The target is a bacterial MaoC-like domain-containing protein.

Target sequence: MNTFTYDEITVGQKITFQAGITPEHMEMFRAITGDQNPLHTDPAFARGKGQPGRVVYGMLTAAFLSTVAGVYLPGERSLIHEVNVKFVKPLLLYNSGDLSITAEVTEKHDLFRQLTLKVSVVDAKGIKVLRAVMKVGVSE

Starting nanobody, numbered sequentially along its chain: QLQLVESGGGLVQAGGSMRLSCAASGSISGYLMGWHRQAPGKQRELVAAIYNQITAYDDSVKGRFTISRDNTKNTVYLQMNSLKVEDTAVYYCARLANPFSAKRYWGQGTQVTVSS

Predicted starting complex, target first:
């Protein structure tokens, strides 16, 4: 867990980490959220919607934005103010075992001690599946 | 290295019950644990998962199987009721390396055979 102070962070600062989404994560997300949509649980239903297999919950993929801010950049001192997510492509469960998440500081807003982060999630085949812009406060 | 050892499998008649155990050589507290199964000629598939007090089940076993754990014994259980011939498989215990990883520690498996 990182503990960057606001003044330690520079525009252009970048982090990357690896993660995975598994059938266990999918079932847990279903259990805690109640999202029973068969797109995520039933391969035949997904194929009927034009997908080759089960699709990962977009919001589960987006949950790694919490890890970006809360663990890596700035880490412990973070408070998320705003998140804007674009789901660029459906993430297929069979491509979700090796995700790469990258965040870059694009702006600092000194009055509010706030970072703007540009975030991307890339699947096992190198395909961008999620883009986001985050506004993250950095406490003392 | 973490070791997982399954036990409790065997032969059972359809409609019967069986309880599987998975003993871990280290802590399971705060880890996502799962039971998977592999039927002959099939892919290994998730059956049930547990994280803290949250449980989740594949639809094919919901209402019949119950996953539970005892953190003081580092043991995970699978109670299987109303068994069907289709439940015949090797059952594997798994622990994710951490909540954010696809890497798992696996047991060696225990055979469950359900006869009609």
């Amino acid at each position: 867990m990182n503990t960057f102070t606001y003044d330690e962070i520079t525009v252009g600062q970048k982090i990357t980490f690896q993660a995975g989404i598994t059938p266990e994560h999918m079932e847990m997300f279903r259990a805690i959220t109640g999202d029973q949509n068969p797109l995520h649980t039933d391969p035949a239903f997904a194929r009927g919607k034009g997908q080759p297999g089960r699709v990962v919950y977009g919001m589960l993929t987006a949950a790694f934005l919490s890890t970006v801010a809360g663990v890596y950049l700035p880490g412990e001192r973070s408070l998320i103010h705003e998140v804007n997510v674009k789901f660029v492509k459906p993430l297929l469960l069979y491509n979700s075992g090796d995700l790469s998440i990258t965040a870059e500081v694009t702006e600092k807003h000194d009055l509010f001690r706030q970072l703007t982060l540009k975030v991307s999630v890339v699947d096992a085949k190198g395909i961008k599946v999620l883009r986001a812009v985050m506004k993250v406060g950095v406490s003392e | 290295q973490l070791q997982l050892v399954e036990s409790g499998g065997g032969l059972v008649q359809a409609g019967g019950s069986m309880r599987l155990s998975c003993a871990a050589s280290g802590s399971i507290s705060g880890y996502l644990m799962g039971w998977h199964r592999q039927a002959p000629g099939k892919q290994r598939e998730l059956v049930a998962a547990i994280y803290n007090q949250i449980t989740a089940y594949d639809d094919s076993v919901k209402g019949r199987f119950t996953i539970s754990r005892d953190n003081t014994k580092n043991t995970v259980y699978l109670q299987m009721n109303s068994l069907k011939v289709e439940d015949t498989a090797v059952y594997y215990c798994a622990r994710l390396a951490n909540p954010f990883s696809a890497k798992r520690y696996w047991g060696q498996g225990t055979q469950v055979t359900v006869s009609s």

All structures and binding changes here are computed, not measured.

What's the likely effect of the binder mutations Y51→A, L96→D and S101→N? Likely a large loss in binding. In the starting design, our first reference, Y51 rests against target M28 and L96 against target H25, while S101 only grazes the surface. The variant cannot be placed reliably. Losing two hydrophobic contacts may be the cause, but no single mutation can be blamed.

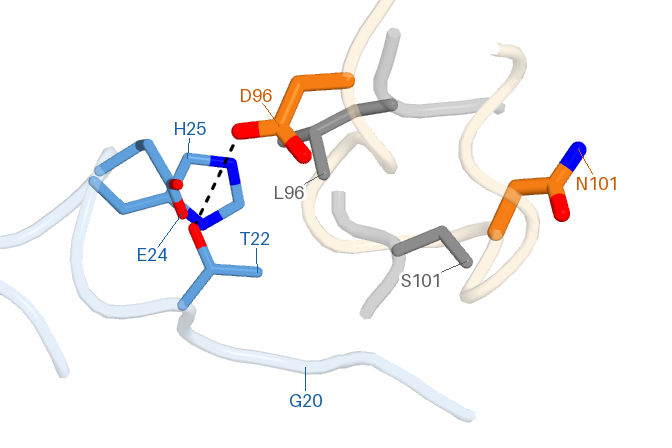
Binder L96→D and S101→N near target G20, T22, E24 and H25, with old side chains gray, new ones orange and target residues blue. Only one of the repeated predictions is pictured each time, with dashes for its possible hydrogen bonds; the text goes by what most predictions agree on, which may be fewer bonds.

Are I54→L and P99→Y bad news for binding? No, they are predicted to be good news, and this variant becomes the reference. L54 keeps isoleucine's packing against target M28 and I32, and Y99 keeps the backbone hydrogen bond to target H25. Binder F100 also gains contact with that histidine, which may contribute.

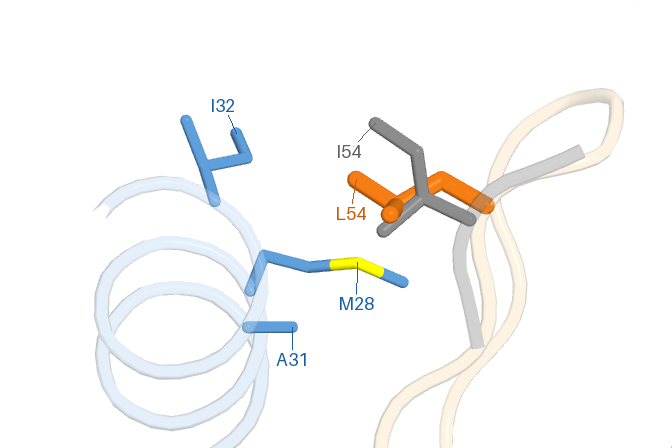
Binder I54→L beside target M28, A31 and I32.

Would the binder bind better or worse after Y57→R, Y99→F and F100→H? Worse, the prediction says. All three positions keep their backbone hydrogen bonds. F99 gains packing against target H25, but binder H100 and L96 lose theirs, and R104 stops packing against target T22. A looser fit around the binder's CDR3 loop may explain the loss.

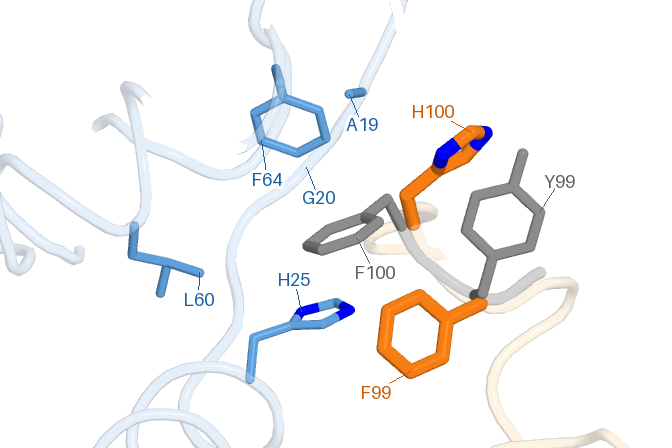
Binder F100→H and Y99→F near target G20, H25 and F64.

What should we expect from A49→H and I50→F? Likely a large drop in binding. The reference's small A49 sits against target E24, and I50 just brushes target M28. No dependable complex emerges for the variant, perhaps because the larger side chains lack room.

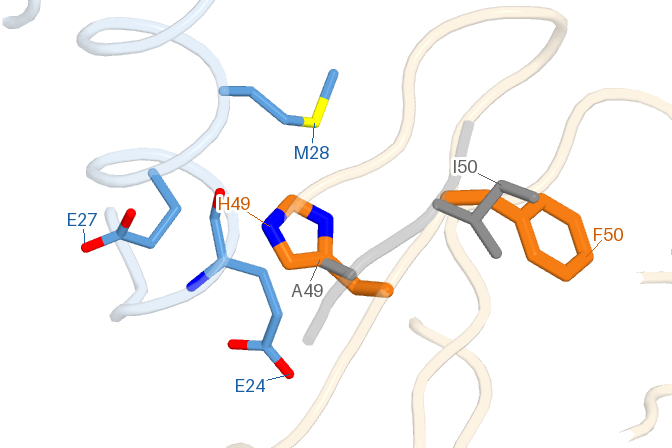
Binder A49→H and I50→F beside target E24, E27 and M28.

Do L32→K and Y99→F spell trouble? Yes, predicted binding is far weaker. In the reference, L32 lies against target E24 and Y99 makes its backbone hydrogen bond to target H25. Lysine might seem a natural partner for glutamate, but burying a charge can be costly. With the variant's placement uncertain, that explanation remains a guess.

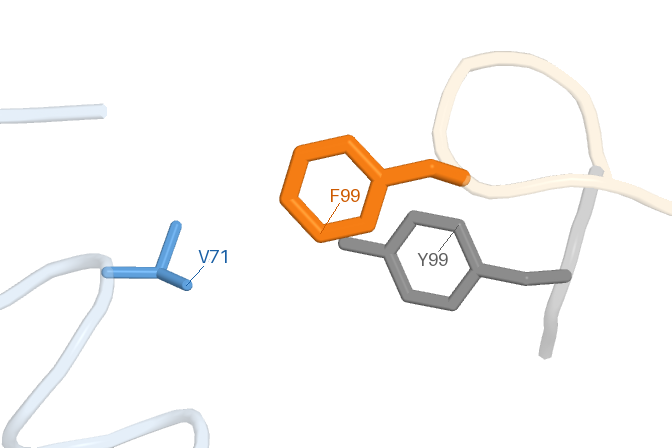
Binder Y99→F near target V71, with the variant laid onto the reference's pose.

Would binding be better or worse with L54→V, A56→H and A102→S? Much worse, by prediction. Beforehand, L54 touches target M28 and I32, A56 touches target E27 and M28, and A102 touches target G97. The variant has no trustworthy pose to compare. Valine's shorter reach, histidine's bulk or serine's polarity could each disturb the fit.

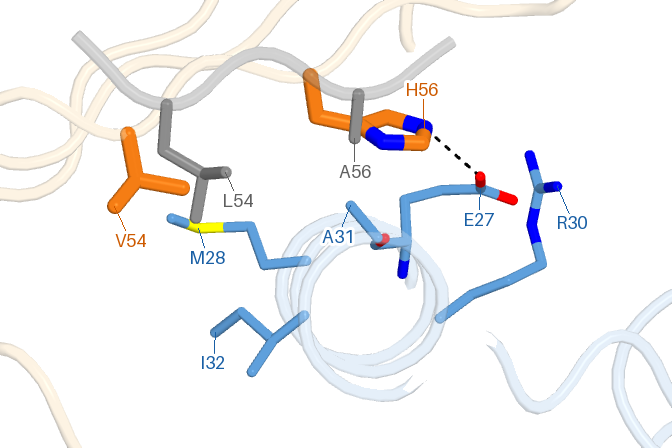
Binder A56→H and L54→V near target E27, M28, R30, A31 and I32.

What's the likely effect of Q53→E, L96→H and R104→Y? Likely a gain in binding, and all three enter the reference. Position 53 has no stable target contact either way. Where L96 touched target H25, H96 hydrogen-bonds to target T22 and packs against T22 and E24. Y104 replaces arginine's salt bridge to target E24 with a hydrogen bond and packing, still touching T22. Binder L32 also gains contact with target H25, and A102 with target G20. Polar rings may suit this patch because they can both cover it and hydrogen-bond to it.

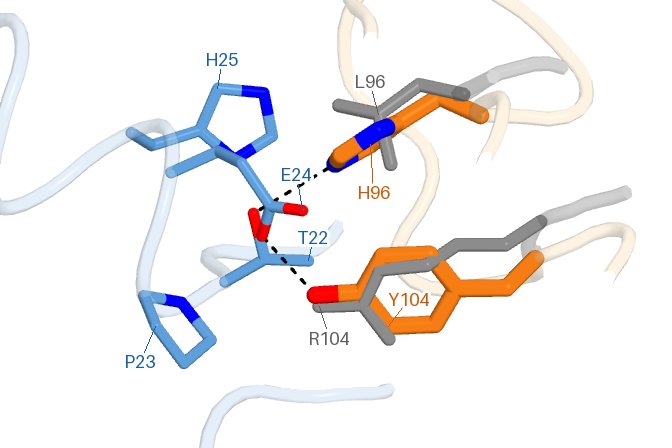
Binder R104→Y and L96→H beside target T22, P23, E24 and H25.

Are F100→I and Y104→R bad news? Yes, the predicted loss is large. F100 has a backbone-to-backbone hydrogen bond with target G20 and packs against H25 and F64, whereas I100 makes no lasting contact in this variant. R104 trades tyrosine's contacts for a salt bridge to target E24, and binder Y57 loses its backbone bond to target R30. This combination seems to unsettle the wider interface.

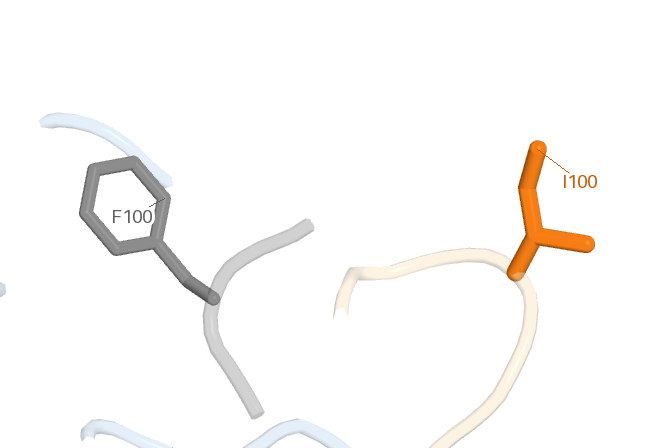
Binder F100→I, with the old binder laid onto the new pose and no target residue close enough to draw.

Would the binder do better or worse after Y99→P and F100→I? Better, according to the model, making this the new reference. P99 retains the backbone bond to target H25. I100 gives up packing against that histidine but keeps target G20 and F64 and adds F17 and A19. An unfavorable approach between binder D58 and target E27, both negative, also disappears. Given the previous round, isoleucine apparently depends on its surroundings, and proline may shape the loop to seat it.

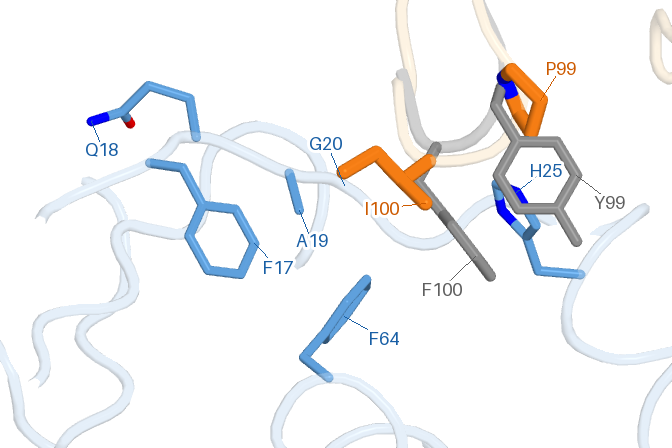
Binder F100→I and Y99→P near target F17, A19, G20, H25 and F64.

What's the likely result of A97→D and Y104→R? Likely no real change, so the reference stays. Neither residue at position 97 engages the target consistently. R104 still touches target T22, and its salt bridge to E24 plausibly compensates for tyrosine's hydrogen bond and packing.

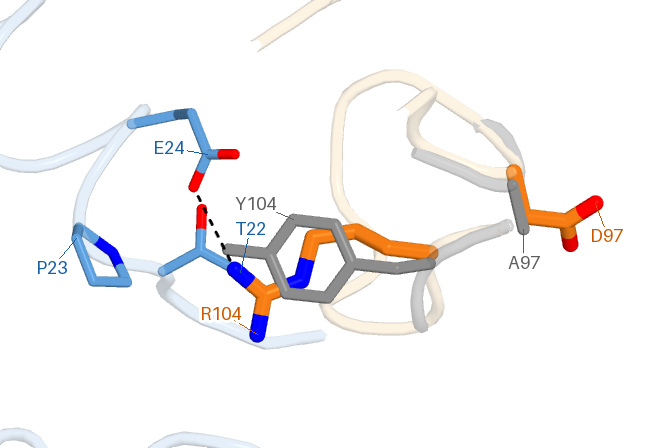
Binder Y104→R and A97→D with target T22, P23 and E24.

Do I100→L and A102→S hurt binding? Yes, badly, in the prediction. L100 keeps its contacts with target F17, G20 and F64 but loses A19. S102 retains alanine's packing against target G20 and G97 and adds a hydrogen bond to the G97 backbone. These modest contact changes do not explain so large a loss.

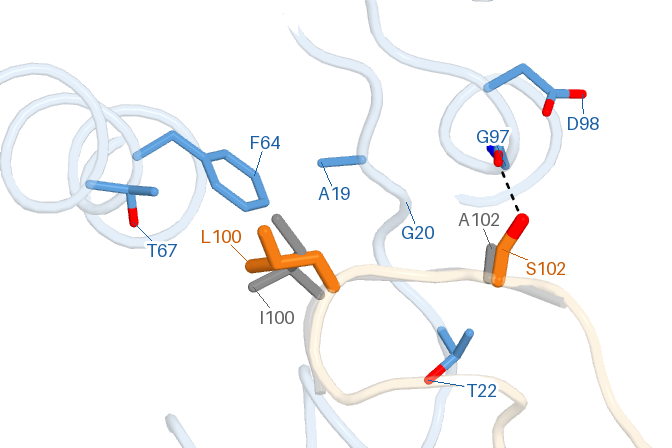
Binder I100→L and A102→S near target A19, G20, F64 and G97.

Is binding better or worse with I100→T and A102→S? It is predicted to be far worse. T100 holds on to target G20 and F64 but loses F17 and A19, while S102 again bonds to the backbone of target G97. The smaller, polar threonine probably fills this hydrophobic patch poorly, and the added hydrogen bond does not rescue the pair.

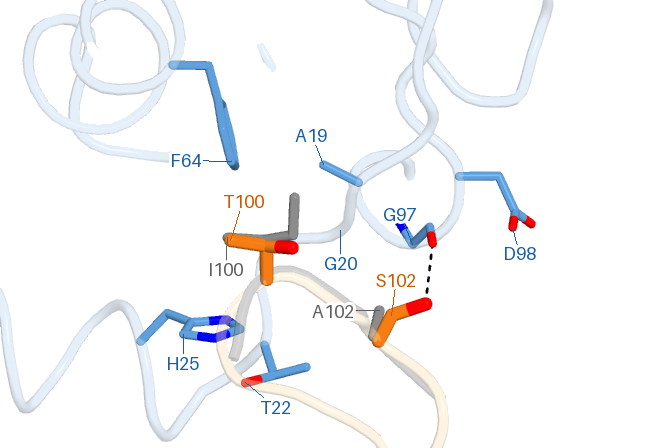
Binder I100→T and A102→S near target A19, G20, F64 and G97.

What are I28→V and Y104→R likely to do? Likely very little, and the reference is unchanged. Position 28 has no persistent target contact before or after. R104 again keeps target T22 and swaps tyrosine's contacts with E24 for a salt bridge, suggesting that either residue serves in this background.

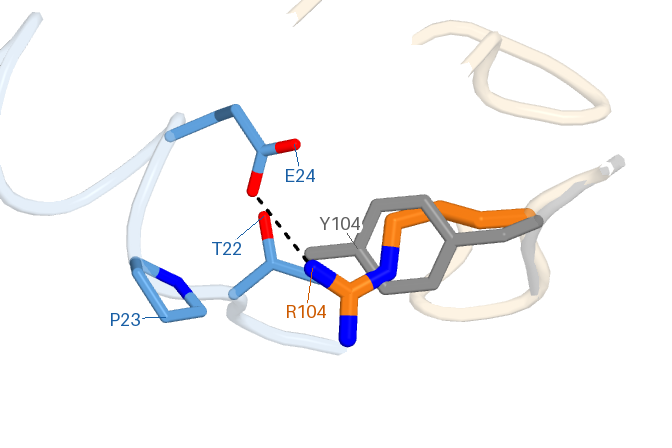
Binder Y104→R beside target T22, P23 and E24.

Is pairing I100→T with Y104→R bad news? Yes, binding is expected to weaken. T100 again loses target F17 and A19, and R104 forms its salt bridge to target E24. Since Y104→R appears in two neutral variants of this reference, threonine is the likelier cause. Its larger loss alongside A102→S suggests that serine carries a cost of its own.

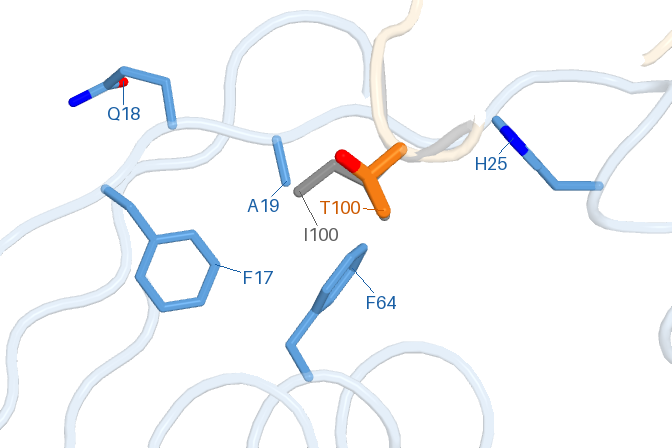
Binder I100→T near target F17, Q18, A19, H25 and F64.

Would the binder fare better or worse after G34→F and A49→M? Far worse, as modelled. F34 presses against target E24, which glycine hardly reached, and M49 extends alanine's contact with E24 to target E27 and M28. Binder H96 gains packing and a hydrogen bond with target H25. However, binder L32, H36 and L46 lose packing against target H25, E24 and P23, respectively. The added bulk seems to displace existing contacts.

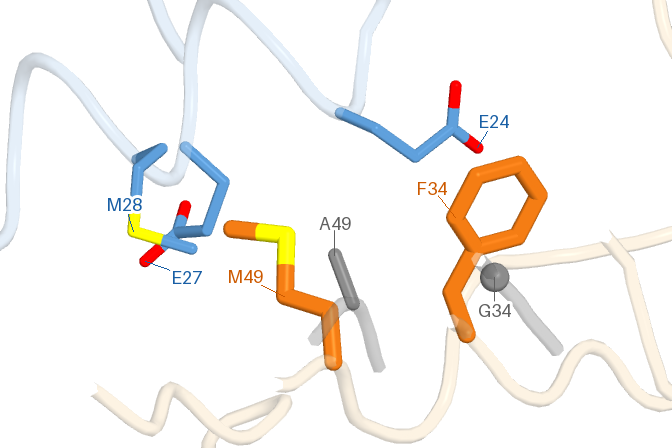
Binder A49→M and G34→F beside target E24, E27 and M28.

What's the likely effect of A56→V, Y57→N and S101→Y? Likely a large loss in binding. V56 keeps target E27 and M28, and Y101 reaches target Q18 where serine made only glancing contacts, but N57 loses the backbone bond to target R30. Binder L32 loses target H25 and M28, binder L54 loses target I32, and binder D58 again nears the like-charged target E27. The binder may have shifted along the helix, though the cause cannot be pinned on one mutation.

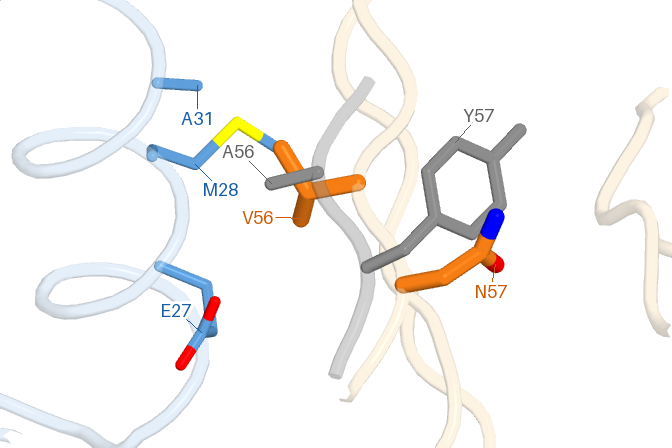
Binder A56→V and Y57→N near target E27, M28 and A31.

The best design in the series comes from the ninth round, with a confidently modelled interface and far better predicted binding than the start. It carries Q53→E, I54→L, L96→H, F100→I and R104→Y, with position 99 back at proline.

Final sequence: QLQLVESGGGLVQAGGSMRLSCAASGSISGYLMGWHRQAPGKQRELVAAIYNELTAYDDSVKGRFTISRDNTKNTVYLQMNSLKVEDTAVYYCARHANPISAKYYWGQGTQVTVSS

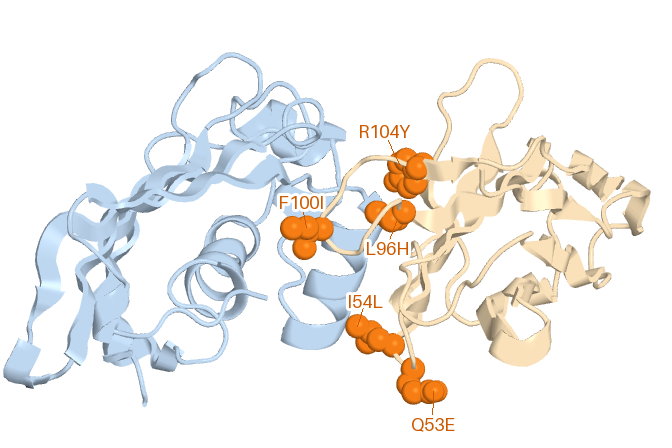
The whole final complex, with the target pale blue, the binder pale orange and side chains that differ from the start as orange spheres.

The predictions favor a binder that fits closely along the target's P23–I32 helix and reaches the hydrophobic patch of F17, A19 and F64. That patch is best served by binder I100, accompanied by P99, with their backbone bonds to target G20 and H25 intact. Target T22 and E24 appear to want side chains that both pack and make polar contacts: histidine at binder positions 36 and 96, and tyrosine or arginine at 104. Binder leucines 32, 46 and 54 cover the helix, while Y57 and D59 hold target R30 through a backbone hydrogen bond and a salt bridge.

Because mutations come in groups, the warnings are inferences. The predictions favor keeping binder positions 34, 49 and 56 small and 102 as alanine, and avoiding lysine at 32, aspartate at 96 and polar side chains at 100.